A binder for this LRRCT domain-containing protein, from the fish group Percomorphaceae, must grip a site built almost entirely of loops. Charged side chains and exposed backbone, which need polar partners once water is displaced, lie beside small nonpolar patches.

Target: MLCSLILAVFLVWATSSAHATGRPCLCSALLPEGLQVNCSSLDLVELPTLPSDTTELHVQDNRLTSVSPGHIDRLVALKKVSLSGNPFHCDCRIQYLRIWLLRNRAVVLKEPICAGPDSVVQKATTELSDEYFSSCLY

Starting binder, a nanobody: QVQLVESGGGLVRPGGSLRLSCAASGSIVSLVLVGWYRQAPGKQRELVARIIGYDSIKYADSVKGRFTISRDNAKNAVYLQMNSLKPEDTAVYYCNALGPRDPPEDYWGQGTQVTVSS

Predicted complex (target, then binder):
């Protein structure tokens, strides 16, 4: 089944409400069901607003240093996600994503790797213990 | 605060080589991403190569096998070795880095011209 919108028009609508400040994500219908949203390699510094019926999300190879609440957690139909190749900074900002990843191991293709701070470079975000975050505030 | 200054650009024949250098005014150890972009006249700026952390490297498909990015933390420098240069590699090349803050600092150099003349 093809997407009901012209791919370029739908992608612009899905990513920026037609602001056209960068390249849009590519939306594709999956057979027999589902919605793939491909935002890979778009130099994104934050996740865009995503269709809530997204089942596959590709955001690899961007410039994400964290993922804020209210983006990925709204995707209740999500079955597959790729977050690799992003420069995640694993201080207190990463707590939300770490918890989400731990709860959603079945959908994660490749674990996000810390690009900093120096003490945790090259560790997976899910390798960090609860104790590591003990000084962070809510 | 980090300032980035590129050098090593110039005019070269097709098939030739150049090495670009990016000197940083501060330590690059804390930077979560360092890399090179390029912009040809009338085109959008595009990623050429980047390092995440110390050794996670990505290249644009158009330069794979021809270009090599590296960083030298002791010299506070990032390099781009460009071999087998083609006319389509002609562009202004920019050094870029992301800092550790939230939102991250986004540092750009002023650029260095690379011209590959046929």

Residues are numbered sequentially along each chain, not by an antibody convention. Every structure and outcome here is computed, and none is measured. Each variant is made from the working design, the best so far, and compared with it.

## Variant 1: Arg50→Ser

Binder Arg50, in CDR2, forms a salt bridge with target Asp61 and a hydrogen bond to the target backbone at Gly85. Set against the working design, the serine variant is predicted to be far inferior. No reliable pose emerges, probably because serine has neither the charge nor the reach of arginine.

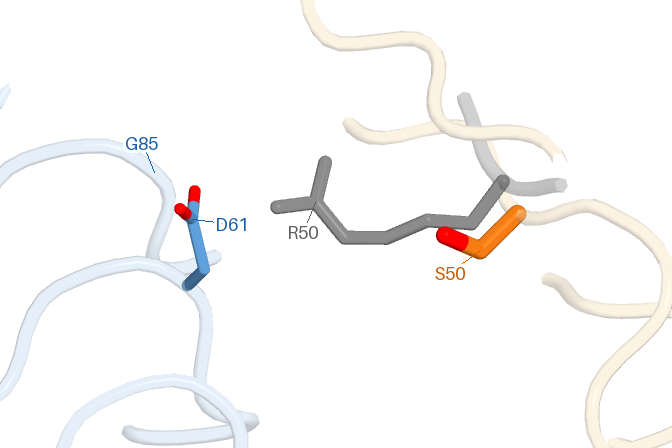
Arg50→Ser near target Asp61 and Gly85, with the old side chain gray, the new one orange and target residues blue. In every panel, a dashed line is a polar contact in that particular model; the text counts only contacts that most of the models share.

## Variant 2: Arg50→Ser and Ile52→Tyr

The same serine is paired with a mutation of Ile52, a CDR2 residue resting on target Gly85, Asn86 and Pro87. One would expect much weaker binding from this pair. Its placement is uncertain, and since Ser50 alone is already damaging, we learn only that tyrosine offers no rescue.

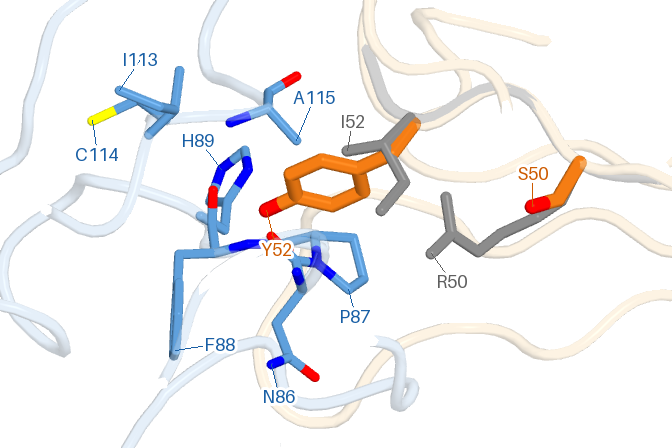
Ile52→Tyr and Arg50→Ser, overlaid on the earlier pose, near target Asn86, Pro87, Phe88 and His89.

## Variant 3: Leu33→Asp and Asn96→Gln

Leu33 in CDR1 lies against target Pro87, while Asn96 in CDR3 hydrogen-bonds to target Arg63. Carrying both mutations, the binder is predicted to bind far worse, and it finds no dependable pose. Burying a carboxylate against proline could be costly, but the longer amide at 96 may also be responsible.

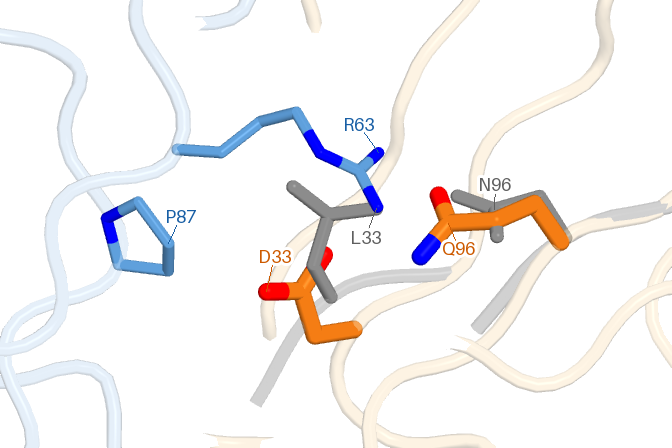
Leu33→Asp and Asn96→Gln, overlaid on the earlier pose, with target Arg63 and Pro87.

## Variant 4: Val32→Thr and Asn96→Pro

Val32 in CDR1 nestles against target Pro87, His89 and Ala115, and Asn96 again supplies its bond to target Arg63. The variant is expected to attach much less firmly. Its orientation is unresolved. Threonine keeps valine's shape, whereas proline lacks the amide side chain and constrains the backbone, making it the likelier, though unproven, cause.

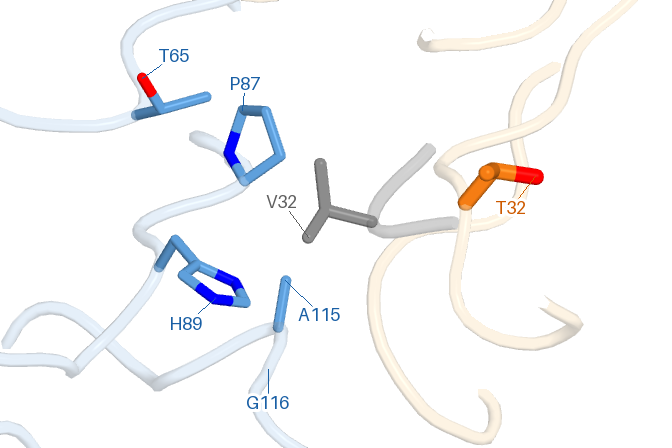
Val32→Thr, overlaid on the earlier pose, near target Pro87, His89 and Ala115.

## Variant 5: Gly53→Asp and Asn96→Leu

Gly53 in CDR2 only grazes target Ala115, and Asn96 is the partner of target Arg63. The prediction flags a large possible loss of affinity, with no trustworthy complex. Leucine's side chain cannot hydrogen-bond and aspartate adds bulk and charge, so either could be at fault.

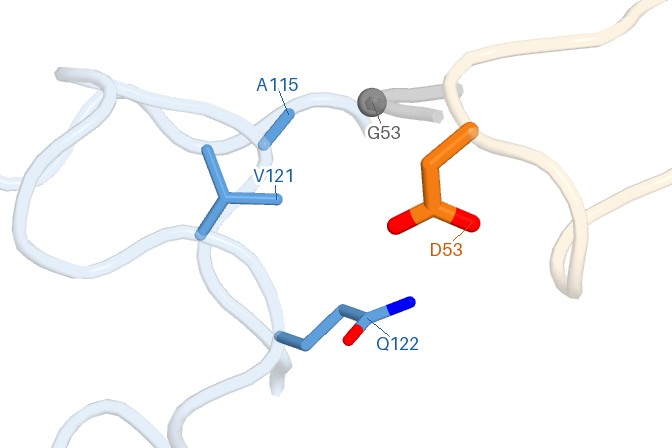
Gly53→Asp, overlaid on the earlier pose, near target Ala115, Val121 and Gln122.

## Variant 6: Gly53→Asp

Here the glycine beside target Ala115 is the only residue changed. Predicted binding is far inferior to that of the working design, again without a settled pose. Aspartate thus suffices to explain the preceding result. The loop may need glycine's backbone freedom, or an acid may suit this spot poorly.

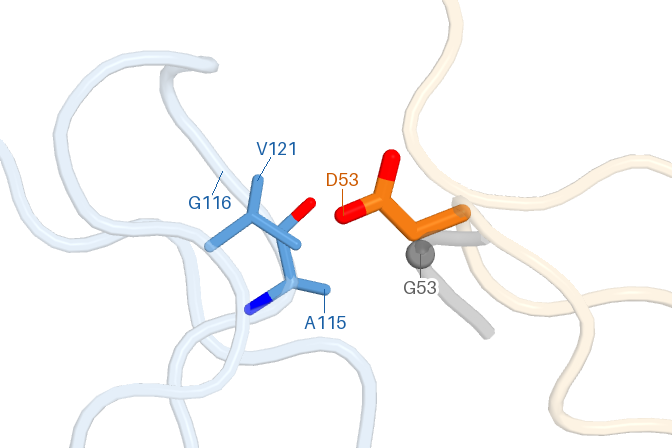
Gly53→Asp with target Ala115, Gly116 and Val121.

## Variant 7: Leu98→Ile and Asp102→Gly

In CDR3, Leu98 leans on target Arg63 and Asp102 brushes target Arg93. One would expect this variant to bind much more weakly. No convincing pose is available to separate the mutations. Isoleucine's earlier branching could disturb packing, while glycine loosens the loop and removes a negative charge near an arginine.

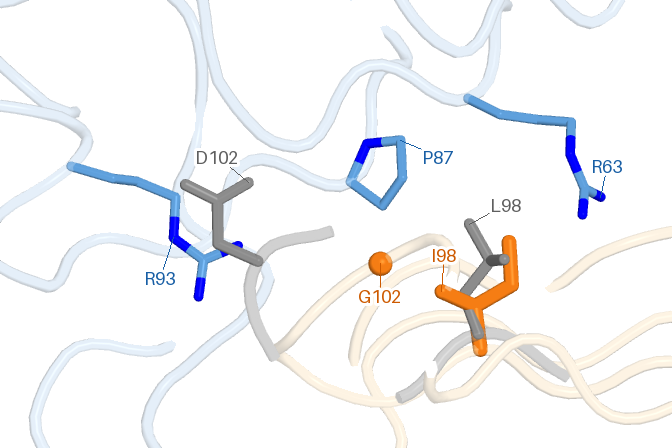
Asp102→Gly and Leu98→Ile, overlaid on the earlier pose, with target Arg63, Pro87 and Arg93.

## Variant 8: Val32→Asn

Val32 offers only hydrocarbon to target Pro87, His89 and Ala115. Carrying asparagine, the binder is predicted to bind better, and this becomes the working design.

Asn32 gives up packing on target Pro87, stays against His89 and Ala115, and adds a hydrogen bond to His89. Satisfying the polar histidine ring with a similarly sized side chain probably explains the gain. Elsewhere, binder Arg50 gains packing on target Asp61 and a bond to the target's Asn62 backbone, while binder Pro100 loses contact with His89.

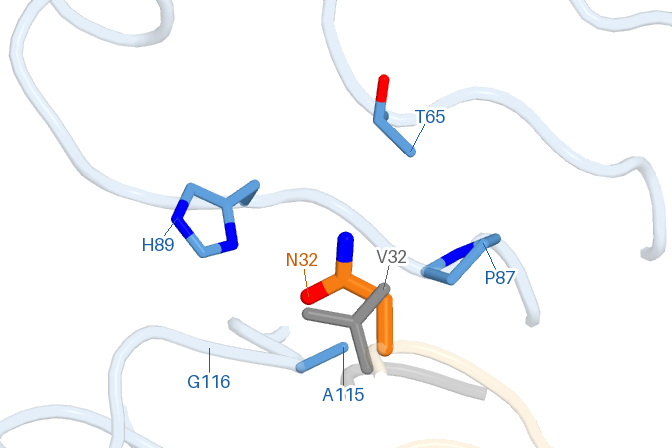
Val32→Asn with target Thr65, Pro87, His89 and Ala115.

## Variant 9: Pro104→Glu

Pro104 in CDR3 sits against target Thr65. With glutamate, the binder is expected to attach far less firmly, and its position becomes uncertain. Proline probably both stiffens the loop and covers the threonine, jobs ill suited to a flexible, charged residue.

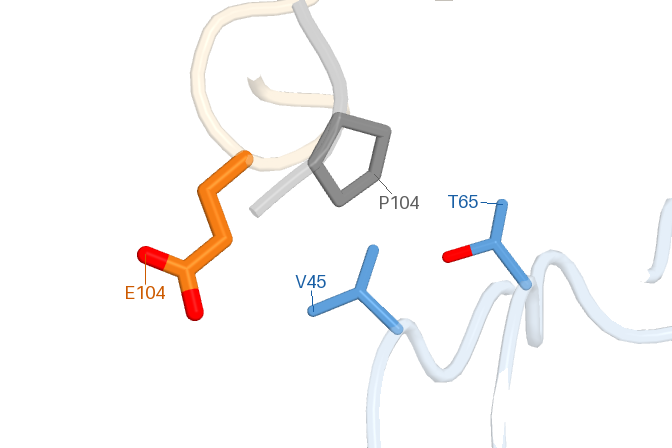
Pro104→Glu, overlaid on the earlier pose, with target Val45 and Thr65.

## Variant 10: Asn96→Glu and Asp102→Val

Asn96 bonds to target Arg63, and Asp102 now rests on target Arg93. The calculation flags a steep possible drop in affinity and yields no reliable pose. Glutamate might in principle pair with Arg63, but any such benefit appears outweighed by its own poor fit or by valine replacing the acid near Arg93.

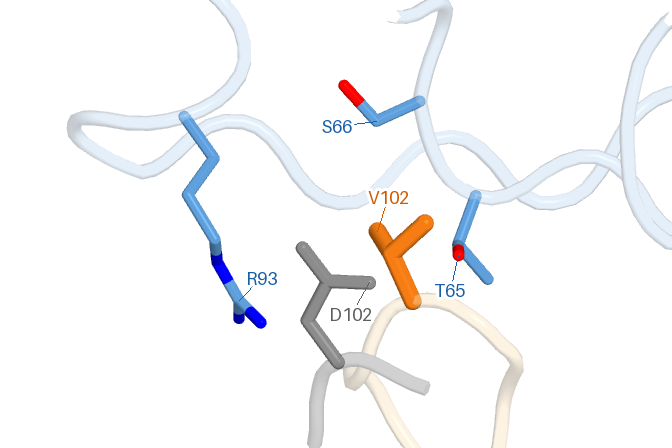
Asp102→Val with target Thr65, Ser66 and Arg93.

## Variant 11: Leu31→Phe and Arg101→Gly

Leu31 in CDR1 has no lasting target contact, and Arg101 in CDR3 hydrogen-bonds through its backbone to target Arg93. Set against the working design, the variant shows superior predicted binding, and both mutations are kept.

Phe31 likewise makes no steady contact, Gly101 preserves the backbone bond, and framework Tyr37 loses its bond to target Arg63. These contacts do not explain the gain. Glycine may relieve repulsion between arginines, or phenylalanine may support CDR1, but neither is tested alone.

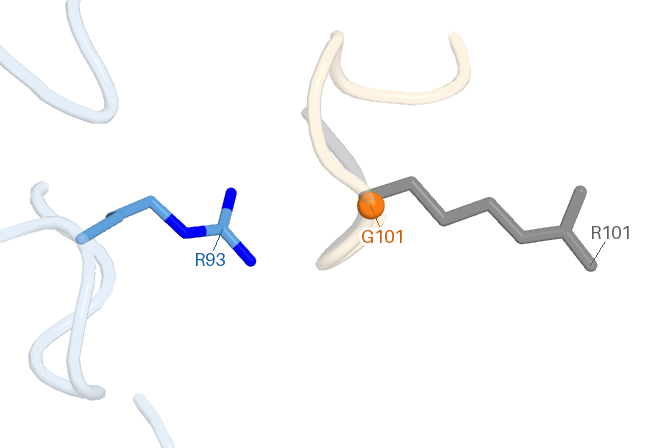
Arg101→Gly with target Arg93.

## Variant 12: Ile52→Phe

Ile52 covers the target stretch from Gly85 to Pro87. One would expect the phenylalanine variant to bind far more weakly, and no credible pose is found. Both residues are nonpolar, so shape is the likely problem: a rigid ring may not settle against this loop.

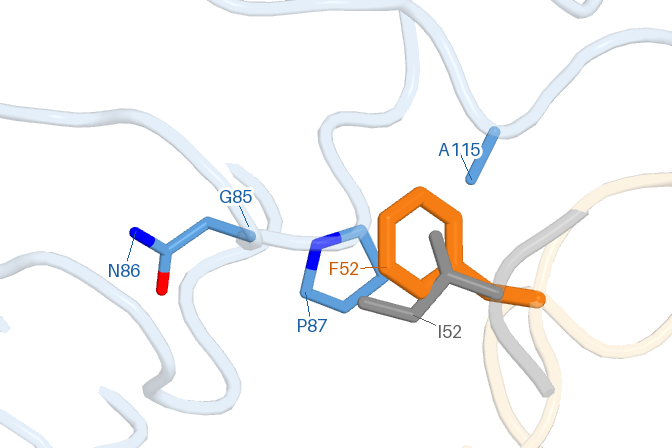
Ile52→Phe with target Gly85, Asn86, Pro87 and Ala115.

## Variant 13: Ile52→Ala and Pro104→Met

These mutations replace the binder's cover for target Gly85 to Pro87 and for target Thr65. Carrying them, it is predicted to bind much worse, with no well-defined placement. Alanine may leave a gap and methionine may slacken CDR3, but their effects cannot be separated.

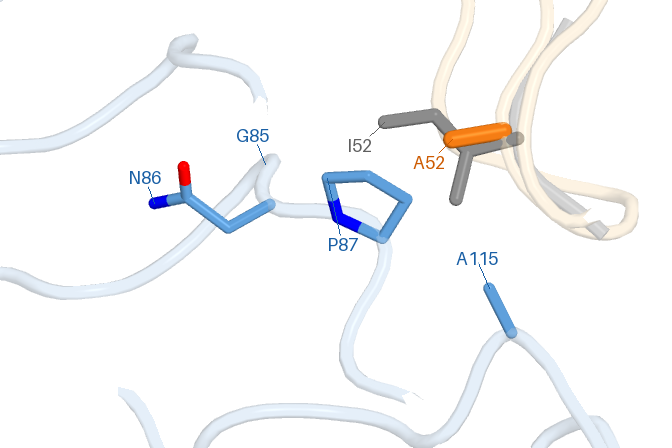
Ile52→Ala with target Gly85, Asn86, Pro87 and Ala115.

## Variant 14: Arg50→Lys

Arg50 now packs and pairs with target Asp61 and bonds to the target backbone at Asn62 and Gly85. With lysine, the binder is expected to attach less firmly.

Lys50 retains only the Asn62 bond, although binder Asn32 gains one to the backbone of target Pro87. Charge alone seems insufficient: arginine's broad guanidinium group can span partners that lysine's amino group, like serine's hydroxyl, cannot.

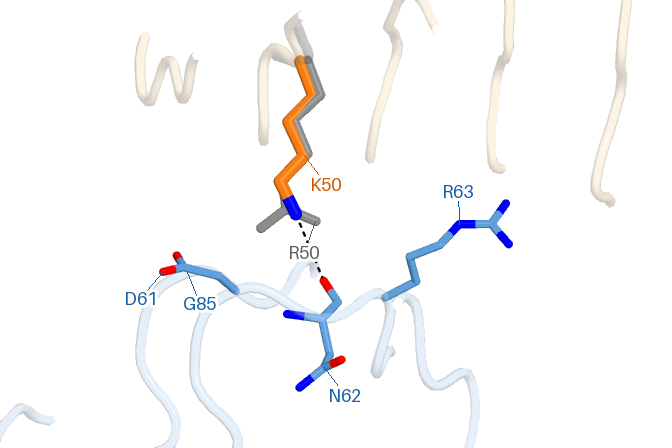
Arg50→Lys with target Asp61, Asn62, Arg63 and Gly85.

## Variant 15: Ile52→Tyr and Asp102→Tyr

Ile52 lies on target Gly85 to Pro87, and Asp102 on target Arg93. The prediction for this pair is a large possible loss of affinity.

Yet Tyr52 keeps that packing, reaches target Ala115 and bonds to the target's Gly85 backbone, while Tyr102 still meets Arg93. Binder Asn32, Leu33 and Tyr54 also gain packing, but Arg50 loses its salt bridge to target Asp61. The ring at 52 may displace its neighbors, or the acid at 102 may be missed. Added contacts need not mean a better fit.

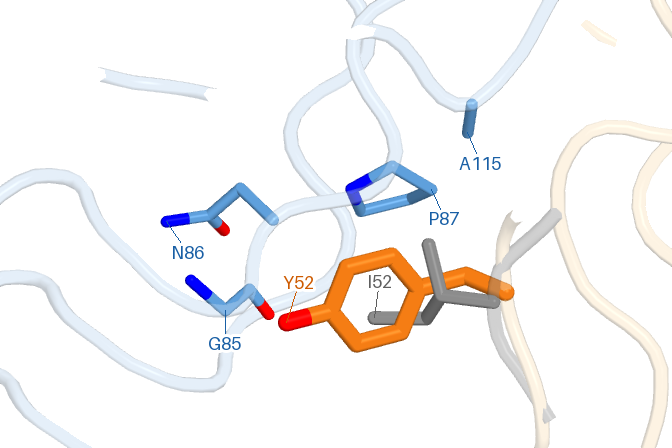
Ile52→Tyr with target Gly85, Asn86, Pro87 and Ala115.

## Variant 16: Ile52→Met and Tyr54→Arg

Ile52 covers the same target loop, and its CDR2 neighbor Tyr54 rests on target Val121. Predicted binding is superior to that of the working design, so both mutations are carried forward.

Met52 and Arg54 preserve those contacts. Binder Asn32 gains a bond to the backbone of target Pro87, and binder Leu33 now packs on target Arg63. Flexible methionine may mold to the loop better than a ring does, and arginine may favor the region around acidic target Asp118, although no salt bridge appears. Neither mutation can be credited alone.

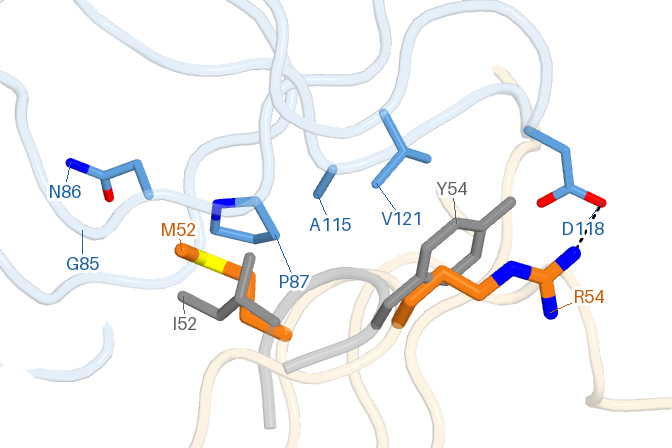
Ile52→Met and Tyr54→Arg with target Gly85, Asn86, Pro87, Asp118 and Val121.

## Variant 17: Gly53→Glu

Gly53 still makes only glancing contact with target Ala115. One would expect the glutamate variant to bind much more weakly.

Glu53 and binder Met52 now pack on Ala115, and binder Arg50 on target Asp61. However, Leu33 leaves target Arg63, and framework Arg45 loses its hydrogen bond and packing with target His19. An acidic side chain here may shift the whole binder, consistent with the aspartate result.

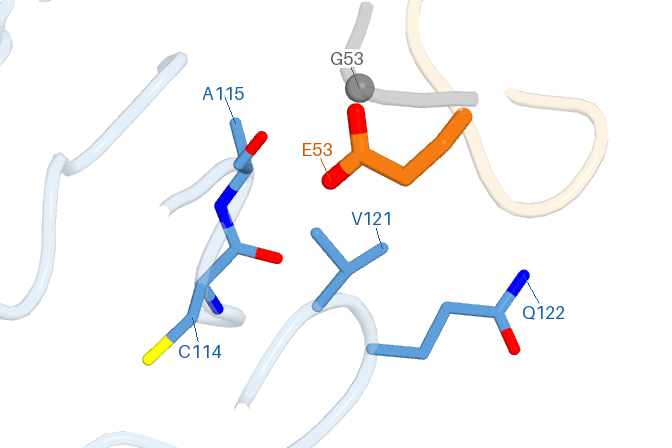
Gly53→Glu with target Cys114, Ala115, Val121 and Gln122.

## What the target favors

The best design is variant 16, which combines Leu31→Phe, Val32→Asn, Ile52→Met, Tyr54→Arg and Arg101→Gly. It has a confidently modelled interface and is predicted to bind far better than the starting nanobody.

Final sequence: QVQLVESGGGLVRPGGSLRLSCAASGSIVSFNLVGWYRQAPGKQRELVARIMGRDSIKYADSVKGRFTISRDNAKNAVYLQMNSLKPEDTAVYYCNALGPGDPPEDYWGQGTQVTVSS

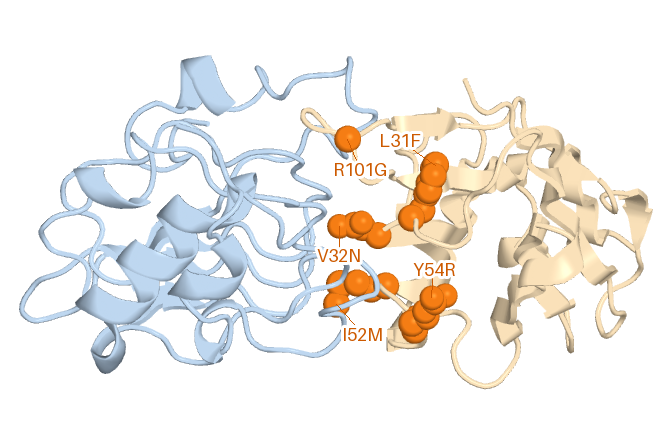
The final complex, with the target pale blue, the binder pale orange and side chains that differ from the start as orange spheres.

The predictions favor a close fit around the target loop from Gly85 to His89. The binder is best served by a small amide at 32 for His89, arginine at 50 for the Asn62 and Gly85 backbone, and a medium-sized, nonaromatic hydrophobe at 52. Glycine is preferred at 53, while arginine at 54 and glycine at 101 are supported only in combination with other mutations.

Around this center, binder Leu33, Asn96, Leu98 and Asp106 engage target Arg63, Asp102 meets target Arg93, and Pro104 covers target Thr65. Binder Lys58 pairs with target Asp61, and framework Tyr37 and Arg45 bond to target Asp43 and His19.

The predictions argue against serine or lysine at 50, aromatic rings at 52, acids at 53 and glutamate at 104. Replacing Asn96 or Asp102 also looks risky, although neither is ever changed alone.